# Nanobody designs against Drosophila acylphosphatase

The target, Drosophila acylphosphatase: MGIPDIRLLVTLDFEVYGHVQGLNLTKDTRDRCTKAGITGWVKNSKQGTIVGKMQGPKEEVDKMITWLSTEGSPGCQIDRCEVRNQGNLSRLDYKDFAIRF

The starting nanobody, numbered sequentially along its chain: QVQLVESGGGSVQAGGSLRLSCAASGSIVSKLNLGWYRQAPGKQRELVAAIIANGLPYYADFVKGRFTISRDNAKNTVYLQMNSLKPEDTAVYYCKASYGRRRNPGSGDVYWGQGTQVTVSS

Predicted complex (target, then binder):
Amino acid sequence: MGIPDIRLLVTLDFEVYGHVQGLNLTKDTRDRCTKAGITGWVKNSKQGTIVGKMQGPKEEVDKMITWLSTEGSPGCQIDRCEVRNQGNLSRLDYKDFAIRF
Amino acid sequence: QVQLVESGGGSVQAGGSLRLSCAASGSIVSKLNLGWYRQAPGKQRELVAAIIANGLPYYADFVKGRFTISRDNAKNTVYLQMNSLKPEDTAVYYCKASYGRRRNPGSGDVYWGQGTQVTVSS
Repeated sequence: MGIPDIRLLVTLDFEVYGHVQGLNLTKDTRDRCTKAGITGWVKNSKQGTIVGKMQGPKEEVDKMITWLSTEGSPGCQIDRCEVRNQGNLSRLDYKDFAIRF
Repeated sequence: QVQLVESGGGSVQAGGSLRLSCAASGSIVSKLNLGWYRQAPGKQRELVAAIIANGLPYYADFVKGRFTISRDNAKNTVYLQMNSLKPEDTAVYYCKASYGRRRNPGSGDVYWGQGTQVTVSS
């Protein structure tokens, strides 16, 4: 049965390509990450992508990357989601998940 | 360059089953984000199901529970098991691949197969 919850914390940078701006993707990403206990930030890039950083339990971060790689917010057409600088953490560097401008 | 070949489409009665295959070459499927999309006449192409390189399977709400995506690394193939088919599932089904991590220059491309027709009769 259960082992004490020693959750693996991960960090990564992400960039989402496609028709992804102007469709509430940053708001939905913030809302989903907040509910999942993921901290970090997301913003629209000048290149027309969505970029950001996620830190949190590995299981929840994996679910977010799957969503960003496939469906995203209503109306989005996701081409791909690139993940960079993935690693483990002993503690979170952020207190919440915020939209940056 | 990644190439994708779909197969397994055909005609079935409502309530029937089909298994679609997407055979990949030019890369190992375990390194790819792979998904199934469909397009009915006069509609936009829509996500059906996907499996990312390191992640869980993902299903669109309208097909969750009826379809199962899976990966066979030995055959370098991704499958879509389609059960309880409905006439509204009639469409051309496409396999899509992309890389989830940076590789070499140009590795950011998106690859599509030719499509396989699925027709579900009442």

Every structure here, and every gain, loss or tie, comes from computation rather than measurement.

## Proline in place of Gly108

Q: How does this change in the binder's CDR3 fare?

A: It scores above the start and becomes the working design. Gly108 makes a backbone hydrogen bond to the target's Arg80, whereas proline has no steady contact. Instead, the binder's Ser98 and Arg103 pack on Arg80, the latter despite their like charges. Proline restricts the backbone and may settle the loop in this arrangement.

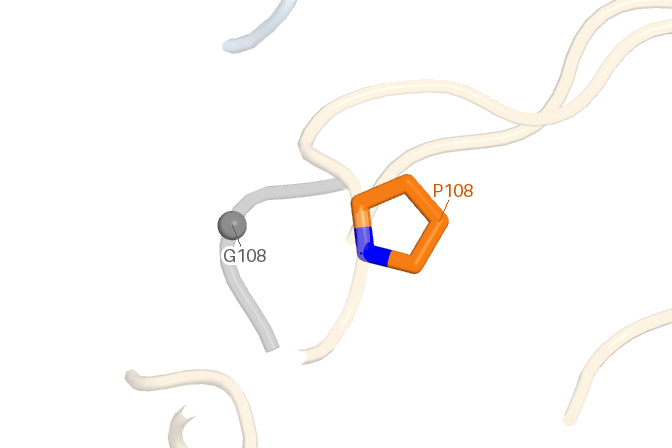
Proline in place of Gly108, with the old binder laid onto the new pose, the old residue gray, the new orange and no target residue (otherwise blue) near enough to draw. Each close-up shows one of several predicted models, with close polar atoms joined by dashes; the text goes by what most predictions agree on, which may be fewer bonds.

## Arginine in place of Ile52, histidine in place of Tyr58, threonine in place of Asp109

Q: What comes of changing CDR2 and CDR3 together?

A: Predicted affinity falls sharply, and no reliable pose emerges. In the working design, Ile52 packs on the target's helix at Ile65 and Thr66, Tyr58 hydrogen-bonds to its Glu71, and Asp109 forms a salt bridge with its Arg80. A charge at a hydrophobic contact, a shorter ring or the missing salt bridge could each be responsible.

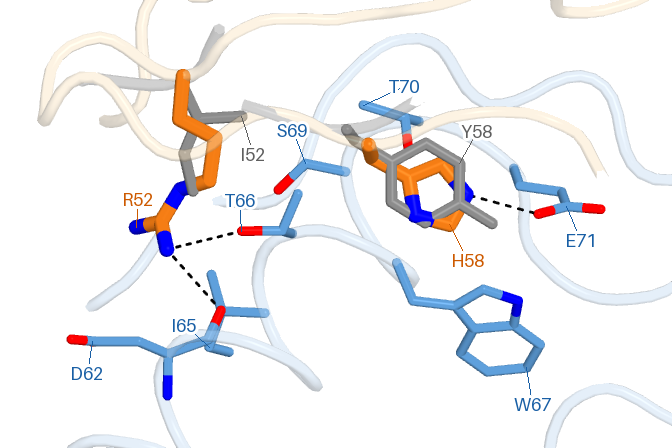
Arginine in place of Ile52 and histidine in place of Tyr58, near target Ile65, Thr66 and Glu71.

## Tyrosine in place of Ala50

Q: What does a large ring do at this CDR2 position?

A: The modelled interface deteriorates badly. Alanine packs on the target's Thr70, and tyrosine also reaches Thr66 and Ser69. However, the binder's Leu47 and Tyr58 lose the target's Glu71, while Ile52 and Leu56 pick up its Asp62. The bulk seems to shift the binder along the helix.

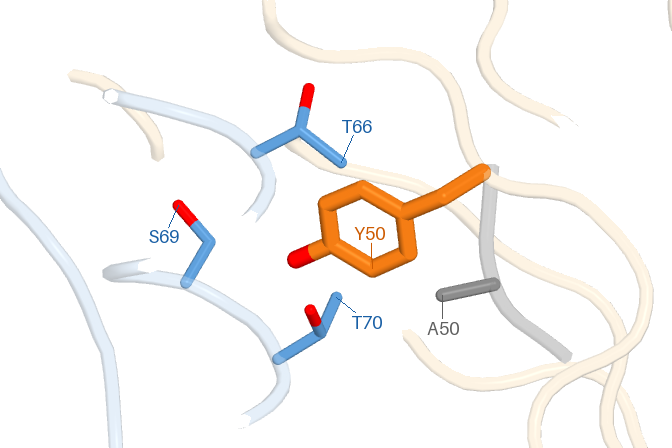
Tyrosine in place of Ala50, beside target Thr66, Ser69 and Thr70.

## Serine in place of Gly100, alanine in place of Val110

Q: How do these small side chains perform in CDR3?

A: Predicted affinity rises, and both enter the working design. Serine keeps glycine's backbone hydrogen bond with the target's Val83, and alanine packs on its Asp79 as valine does. The binder's Arg45 and Asp109 gain contacts with the target's Gln77 and Tyr17 respectively, while Arg101 loses target Gln86 and Arg103 leaves Arg80. Serine may steady the backbone pairing, but neither change is tested alone.

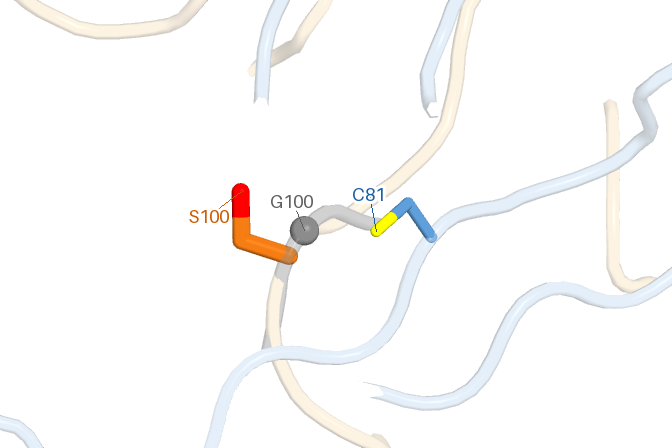
Serine in place of Gly100, near target Cys81.

## Tryptophan in place of Tyr58

Q: What happens with a larger aromatic here in CDR2?

A: The design scores far below the working design and has no dependable pose. Tyrosine packs on the target's Thr66 and Glu71 and hydrogen-bonds to the latter. Tryptophan lacks that hydroxyl and needs more room, which this version of the binder may not provide.

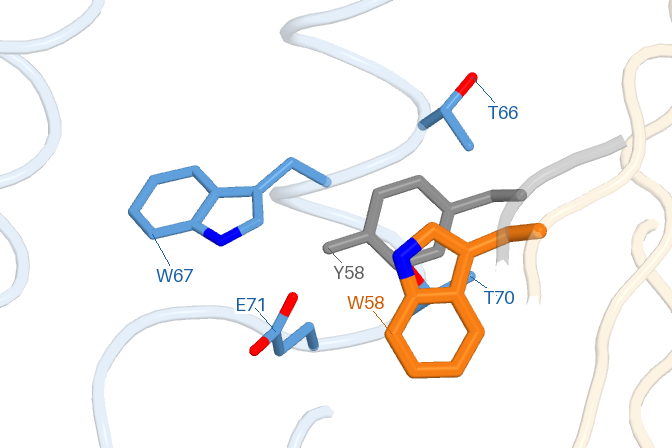
Tryptophan in place of Tyr58, by target Thr66, Trp67, Thr70 and Glu71.

## Arginine in place of Lys96

Q: What follows from exchanging one positive residue for another at the base of CDR3?

A: Predicted affinity is much lower, with no trustworthy pose. Lysine hydrogen-bonds to the backbone of the target's Ile78 and Asp79. Its compact amino group probably fits there in a way that arginine's broad, flat tip cannot.

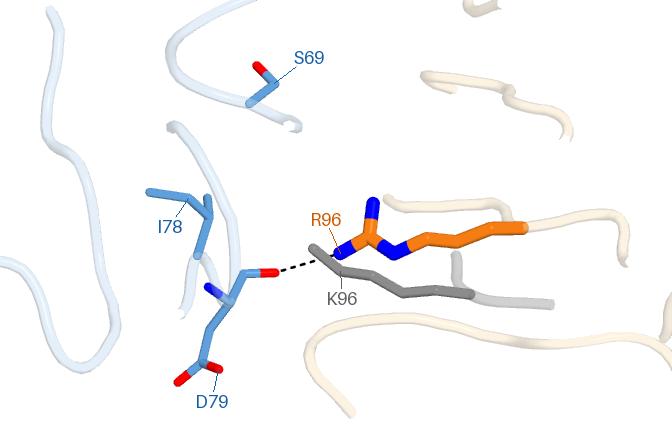
Arginine in place of Lys96, near target Ser69, Ile78 and Asp79.

## Asparagine in place of Leu56, tryptophan in place of Tyr58, glycine in place of Arg101

Q: How does tryptophan fare with companions in CDR2 and CDR3?

A: Predicted affinity is essentially unchanged, so the working design stays. Tryptophan adds packing on the target's Thr70 but lacks tyrosine's hydrogen bond to Glu71. The binder's positions 56 and 101 make little contact before or after, and its framework loses bonds to the target's Thr70 and Gln77. The companions evidently offset tryptophan's cost, though the contacts do not show how.

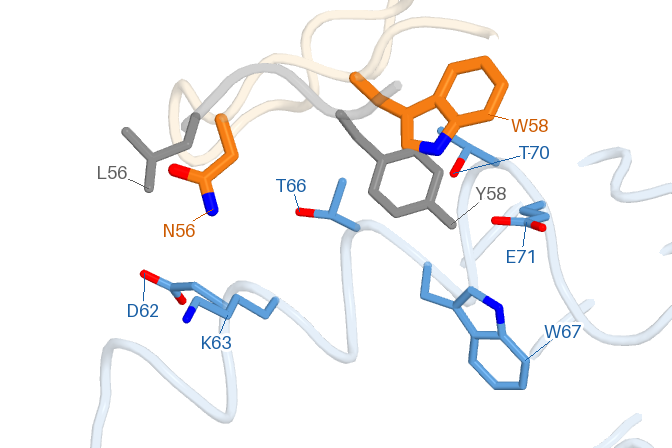
Tryptophan in place of Tyr58 and asparagine in place of Leu56, along target Asp62, Lys63, Thr66, Thr70 and Glu71.

## Lysine in place of Tyr58, valine in place of Ser100

Q: What is the effect of a charge in CDR2 and a branched residue in CDR3?

A: The modelled interface deteriorates severely. Lysine forms a salt bridge with the target's Glu71, but valine loses serine's backbone hydrogen bond with its Val83. An exposed salt bridge may be poor compensation for an aromatic ring and a backbone pairing, though the changes cannot be judged separately.

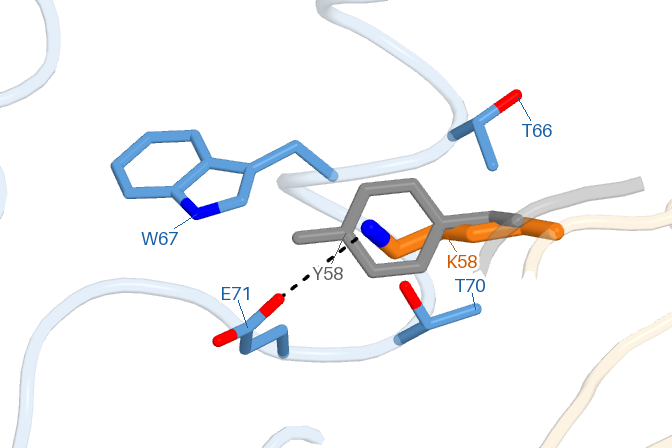
Lysine in place of Tyr58, near target Thr66, Thr70 and Glu71.

## Proline in place of Tyr99, lysine in place of Arg101, leucine in place of Arg102

Q: How does this remodelled CDR3 compare?

A: It scores far below the working design. Positions 99 and 101 only graze the target either way. Leucine packs on the target's Arg80 but gives up Arg102's hydrogen bonds to its Tyr17 and Glu82. That loss may matter, as may a proline constraining the backbone next to the binder's Ser100.

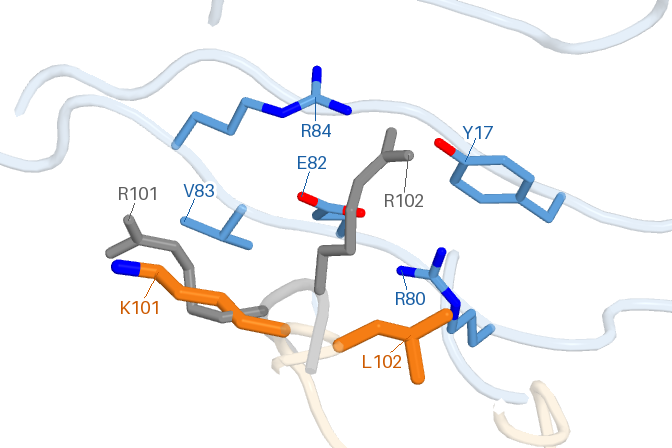
Leucine in place of Arg102 and lysine in place of Arg101, near target Tyr17, Arg80, Glu82 and Arg84.

## Tryptophan in place of Tyr58, glycine in place of Arg101, valine in place of Ala110

Q: What does this mix of CDR2 and CDR3 changes yield?

A: Predicted affinity is higher, and all three are carried forward. Tryptophan packs on the target's Thr66, Thr70 and Glu71. Glycine makes a backbone hydrogen bond to its Arg80, which Arg101 only brushes, and the restored valine packs on its Asp79.

The earlier tie also had tryptophan and glycine, so keeping Leu56, restoring Val110 or both appear to make the difference. Tryptophan's value evidently depends on the rest of the binder.

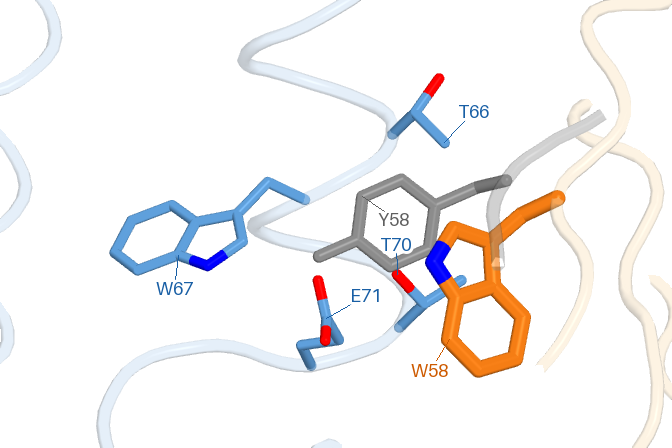
Tryptophan in place of Tyr58, with target Thr66, Trp67, Thr70 and Glu71.

## Serine in place of Tyr99

Q: What happens when this CDR3 side chain shrinks?

A: Predicted affinity falls steeply. Both residues merely skim the target's Arg80 and Cys81, so direct contacts do not explain it. Elsewhere, the binder's Trp58 loses its packing on the target's Thr70 and Glu71, and Lys96 its bond to target Ile78. The ring may support the binder's own shape.

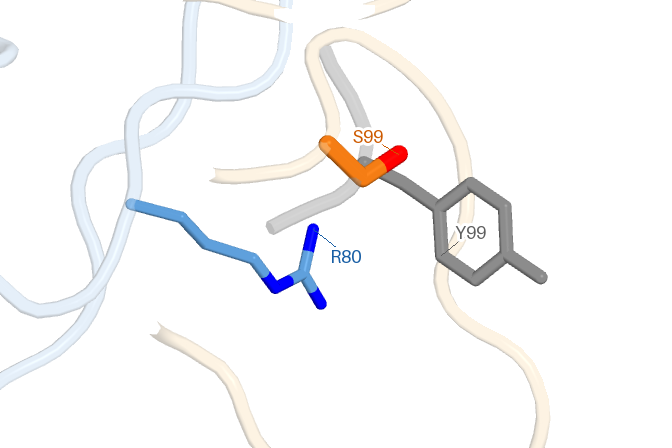
Serine in place of Tyr99, near target Arg80.

## Asparagine in place of Ser98, serine in place of Gly101, threonine in place of Arg102

Q: How do these neutral polar residues fare in CDR3?

A: The design scores far below the working design, and its pose is uncertain. Beforehand, Ser98 packs on the target's Arg80 and Gly101 hydrogen-bonds to it, while Arg102 lies near its like-charged Arg84. Larger residues around Arg80 may crowd the loop, but no single cause can be assigned.

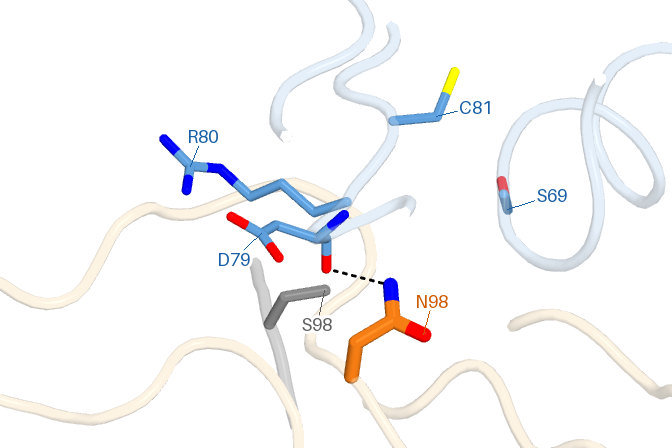
Asparagine in place of Ser98, near target Ser69, Asp79, Arg80 and Cys81.

## Aspartate in place of Lys31, threonine in place of Leu34

Q: What do these CDR1 changes bring?

A: The modelled interface improves, and both join the working design. Neither position contacts the target steadily, before or after. The binder's Asn54 now packs on the target's Asp62 and hydrogen-bonds to its backbone, while Trp58 loses target Thr66. The effect looks indirect, perhaps through repositioning of CDR2.

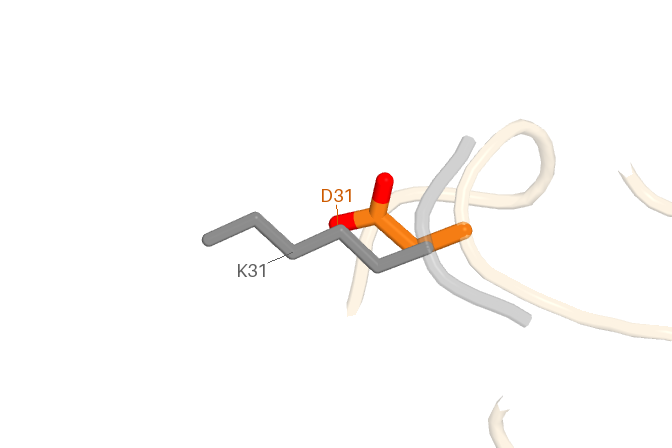
Aspartate in place of Lys31, with no target residue within drawing range.

## Proline in place of Arg103

Q: What results from removing this CDR3 charge?

A: The design scores about level with the working design and is not kept. Proline packs on the target's Arg80 as arginine does, without the like charge, but the binder's Gly101 loses its bond to Arg80. These effects may cancel.

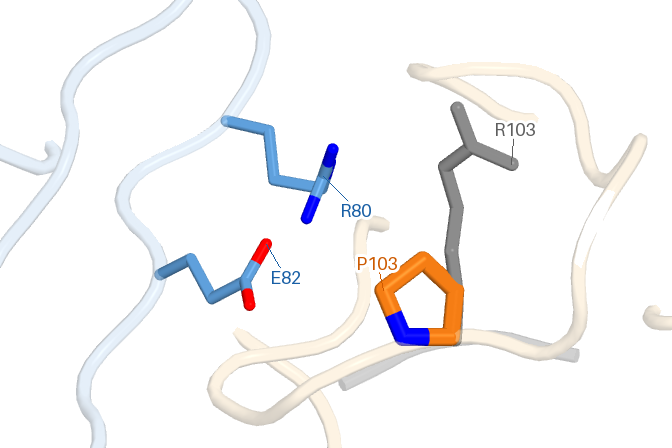
Proline in place of Arg103, beside target Arg80 and Glu82.

## Asparagine in place of Leu56, lysine in place of Gly101

Q: How does this pairing across CDR2 and CDR3 perform?

A: Predicted affinity is lower. Leucine packs on the target's Asp62 and Lys63, whereas asparagine hydrogen-bonds to its Thr66. Lysine retains the backbone bond to target Arg80. The binder's Asn54 and Trp58 lose hydrogen bonds to the target's Asp62 and Glu71 respectively, suggesting a looser hold on the helix, though either change could cause it.

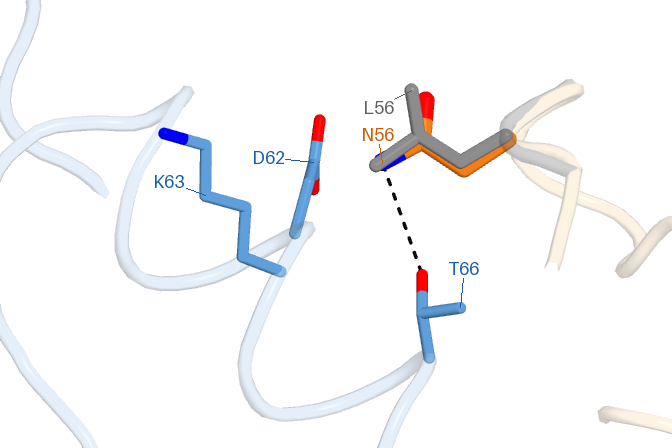
Asparagine in place of Leu56, by target Asp62, Lys63 and Thr66.

## Tryptophan in place of Ser100, tryptophan in place of Arg103

Q: What do bulky rings do in CDR3?

A: The modelled interface deteriorates greatly. Trp100 keeps the backbone bond with the target's Val83 and adds packing on Ile65 and Val83, but Trp103 abandons target Arg80. The binder's Asn54 and Gly101 also lose their hydrogen bonds, so the added bulk may displace both loops.

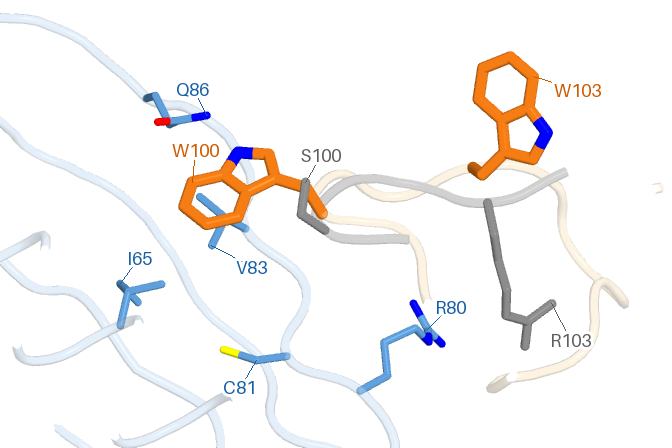
Tryptophan in place of Ser100 and of Arg103, near target Ile65, Arg80, Cys81 and Val83.

## Serine in place of Pro57

Q: How does the binder respond to losing this CDR2 proline?

A: Predicted affinity holds roughly steady, and the working design keeps proline. Either residue only brushes the target's Thr66 and no other contacts shift, suggesting a tolerant position.

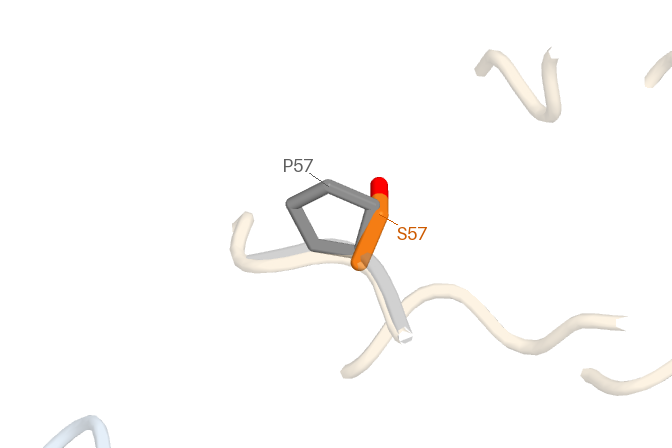
Serine in place of Pro57, with no target residue close enough to appear.

## Lysine in place of Asn54, phenylalanine in place of Tyr99, proline in place of Asp109

Q: Where do these CDR2 and CDR3 changes lead?

A: Predicted affinity falls a long way, and no convincing pose forms. Asn54 hydrogen-bonds to the backbone of the target's Asp62, while Tyr99 and Asp109 make only glancing contact. Losing that bond or distorting CDR3 with proline could each explain the result.

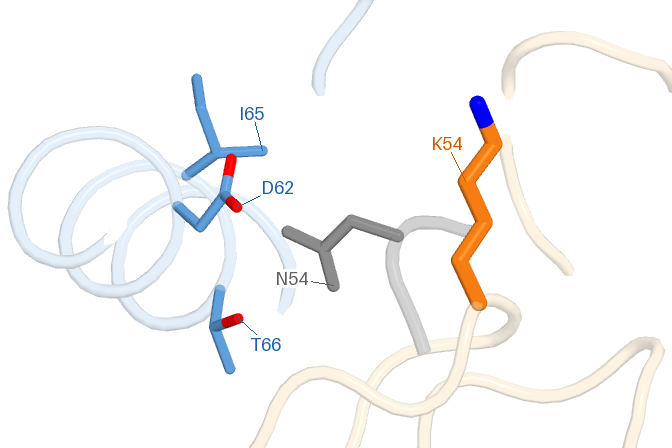
Lysine in place of Asn54, near target Asp62, Ile65 and Thr66.

## The final design

The best design overall is the one formed by the CDR1 changes: QVQLVESGGGSVQAGGSLRLSCAASGSIVSDLNTGWYRQAPGKQRELVAAIIANGLPWYADFVKGRFTISRDNAKNTVYLQMNSLKPEDTAVYYCKASYSGRRNPGSPDVYWGQGTQVTVSS

It scores far above the start, has a confidently predicted interface, and carries Asp31, Thr34, Trp58, Ser100, Gly101 and Pro108.

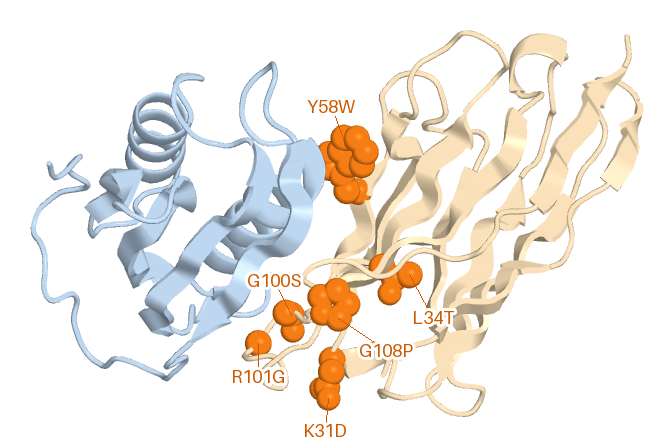
The final complex, with the target pale blue, the binder pale orange and side chains that differ from the start as orange spheres.

## What this target wants from a binder

Along the target's helix from Asp62 to Glu71, the predictions favor hydrophobic packing by the binder's Leu47, Ile52 and Leu56, a hydrogen bond from Asn54, and small alanine at 50. They favor an aromatic at 58 against the target's Glu71, with tryptophan suitable only alongside other changes.

Along the target's strand from Ile78 to Arg84, they favor hydrogen bonds involving backbone, made by the binder's Lys96, Ser100 and Gly101. Small Ser98 packs on the target's Arg80 and Val110 on its Asp79. The binder's Tyr99, Pro108 and the Asp31 and Thr34 pair appear to help indirectly.

The predictions argue against tyrosine at binder position 50, arginine at 96 and serine at 99, and, less certainly, against branched or bulky residues at 100. A new contact is no guarantee of higher predicted affinity when it comes at the expense of those already holding the helix and strand.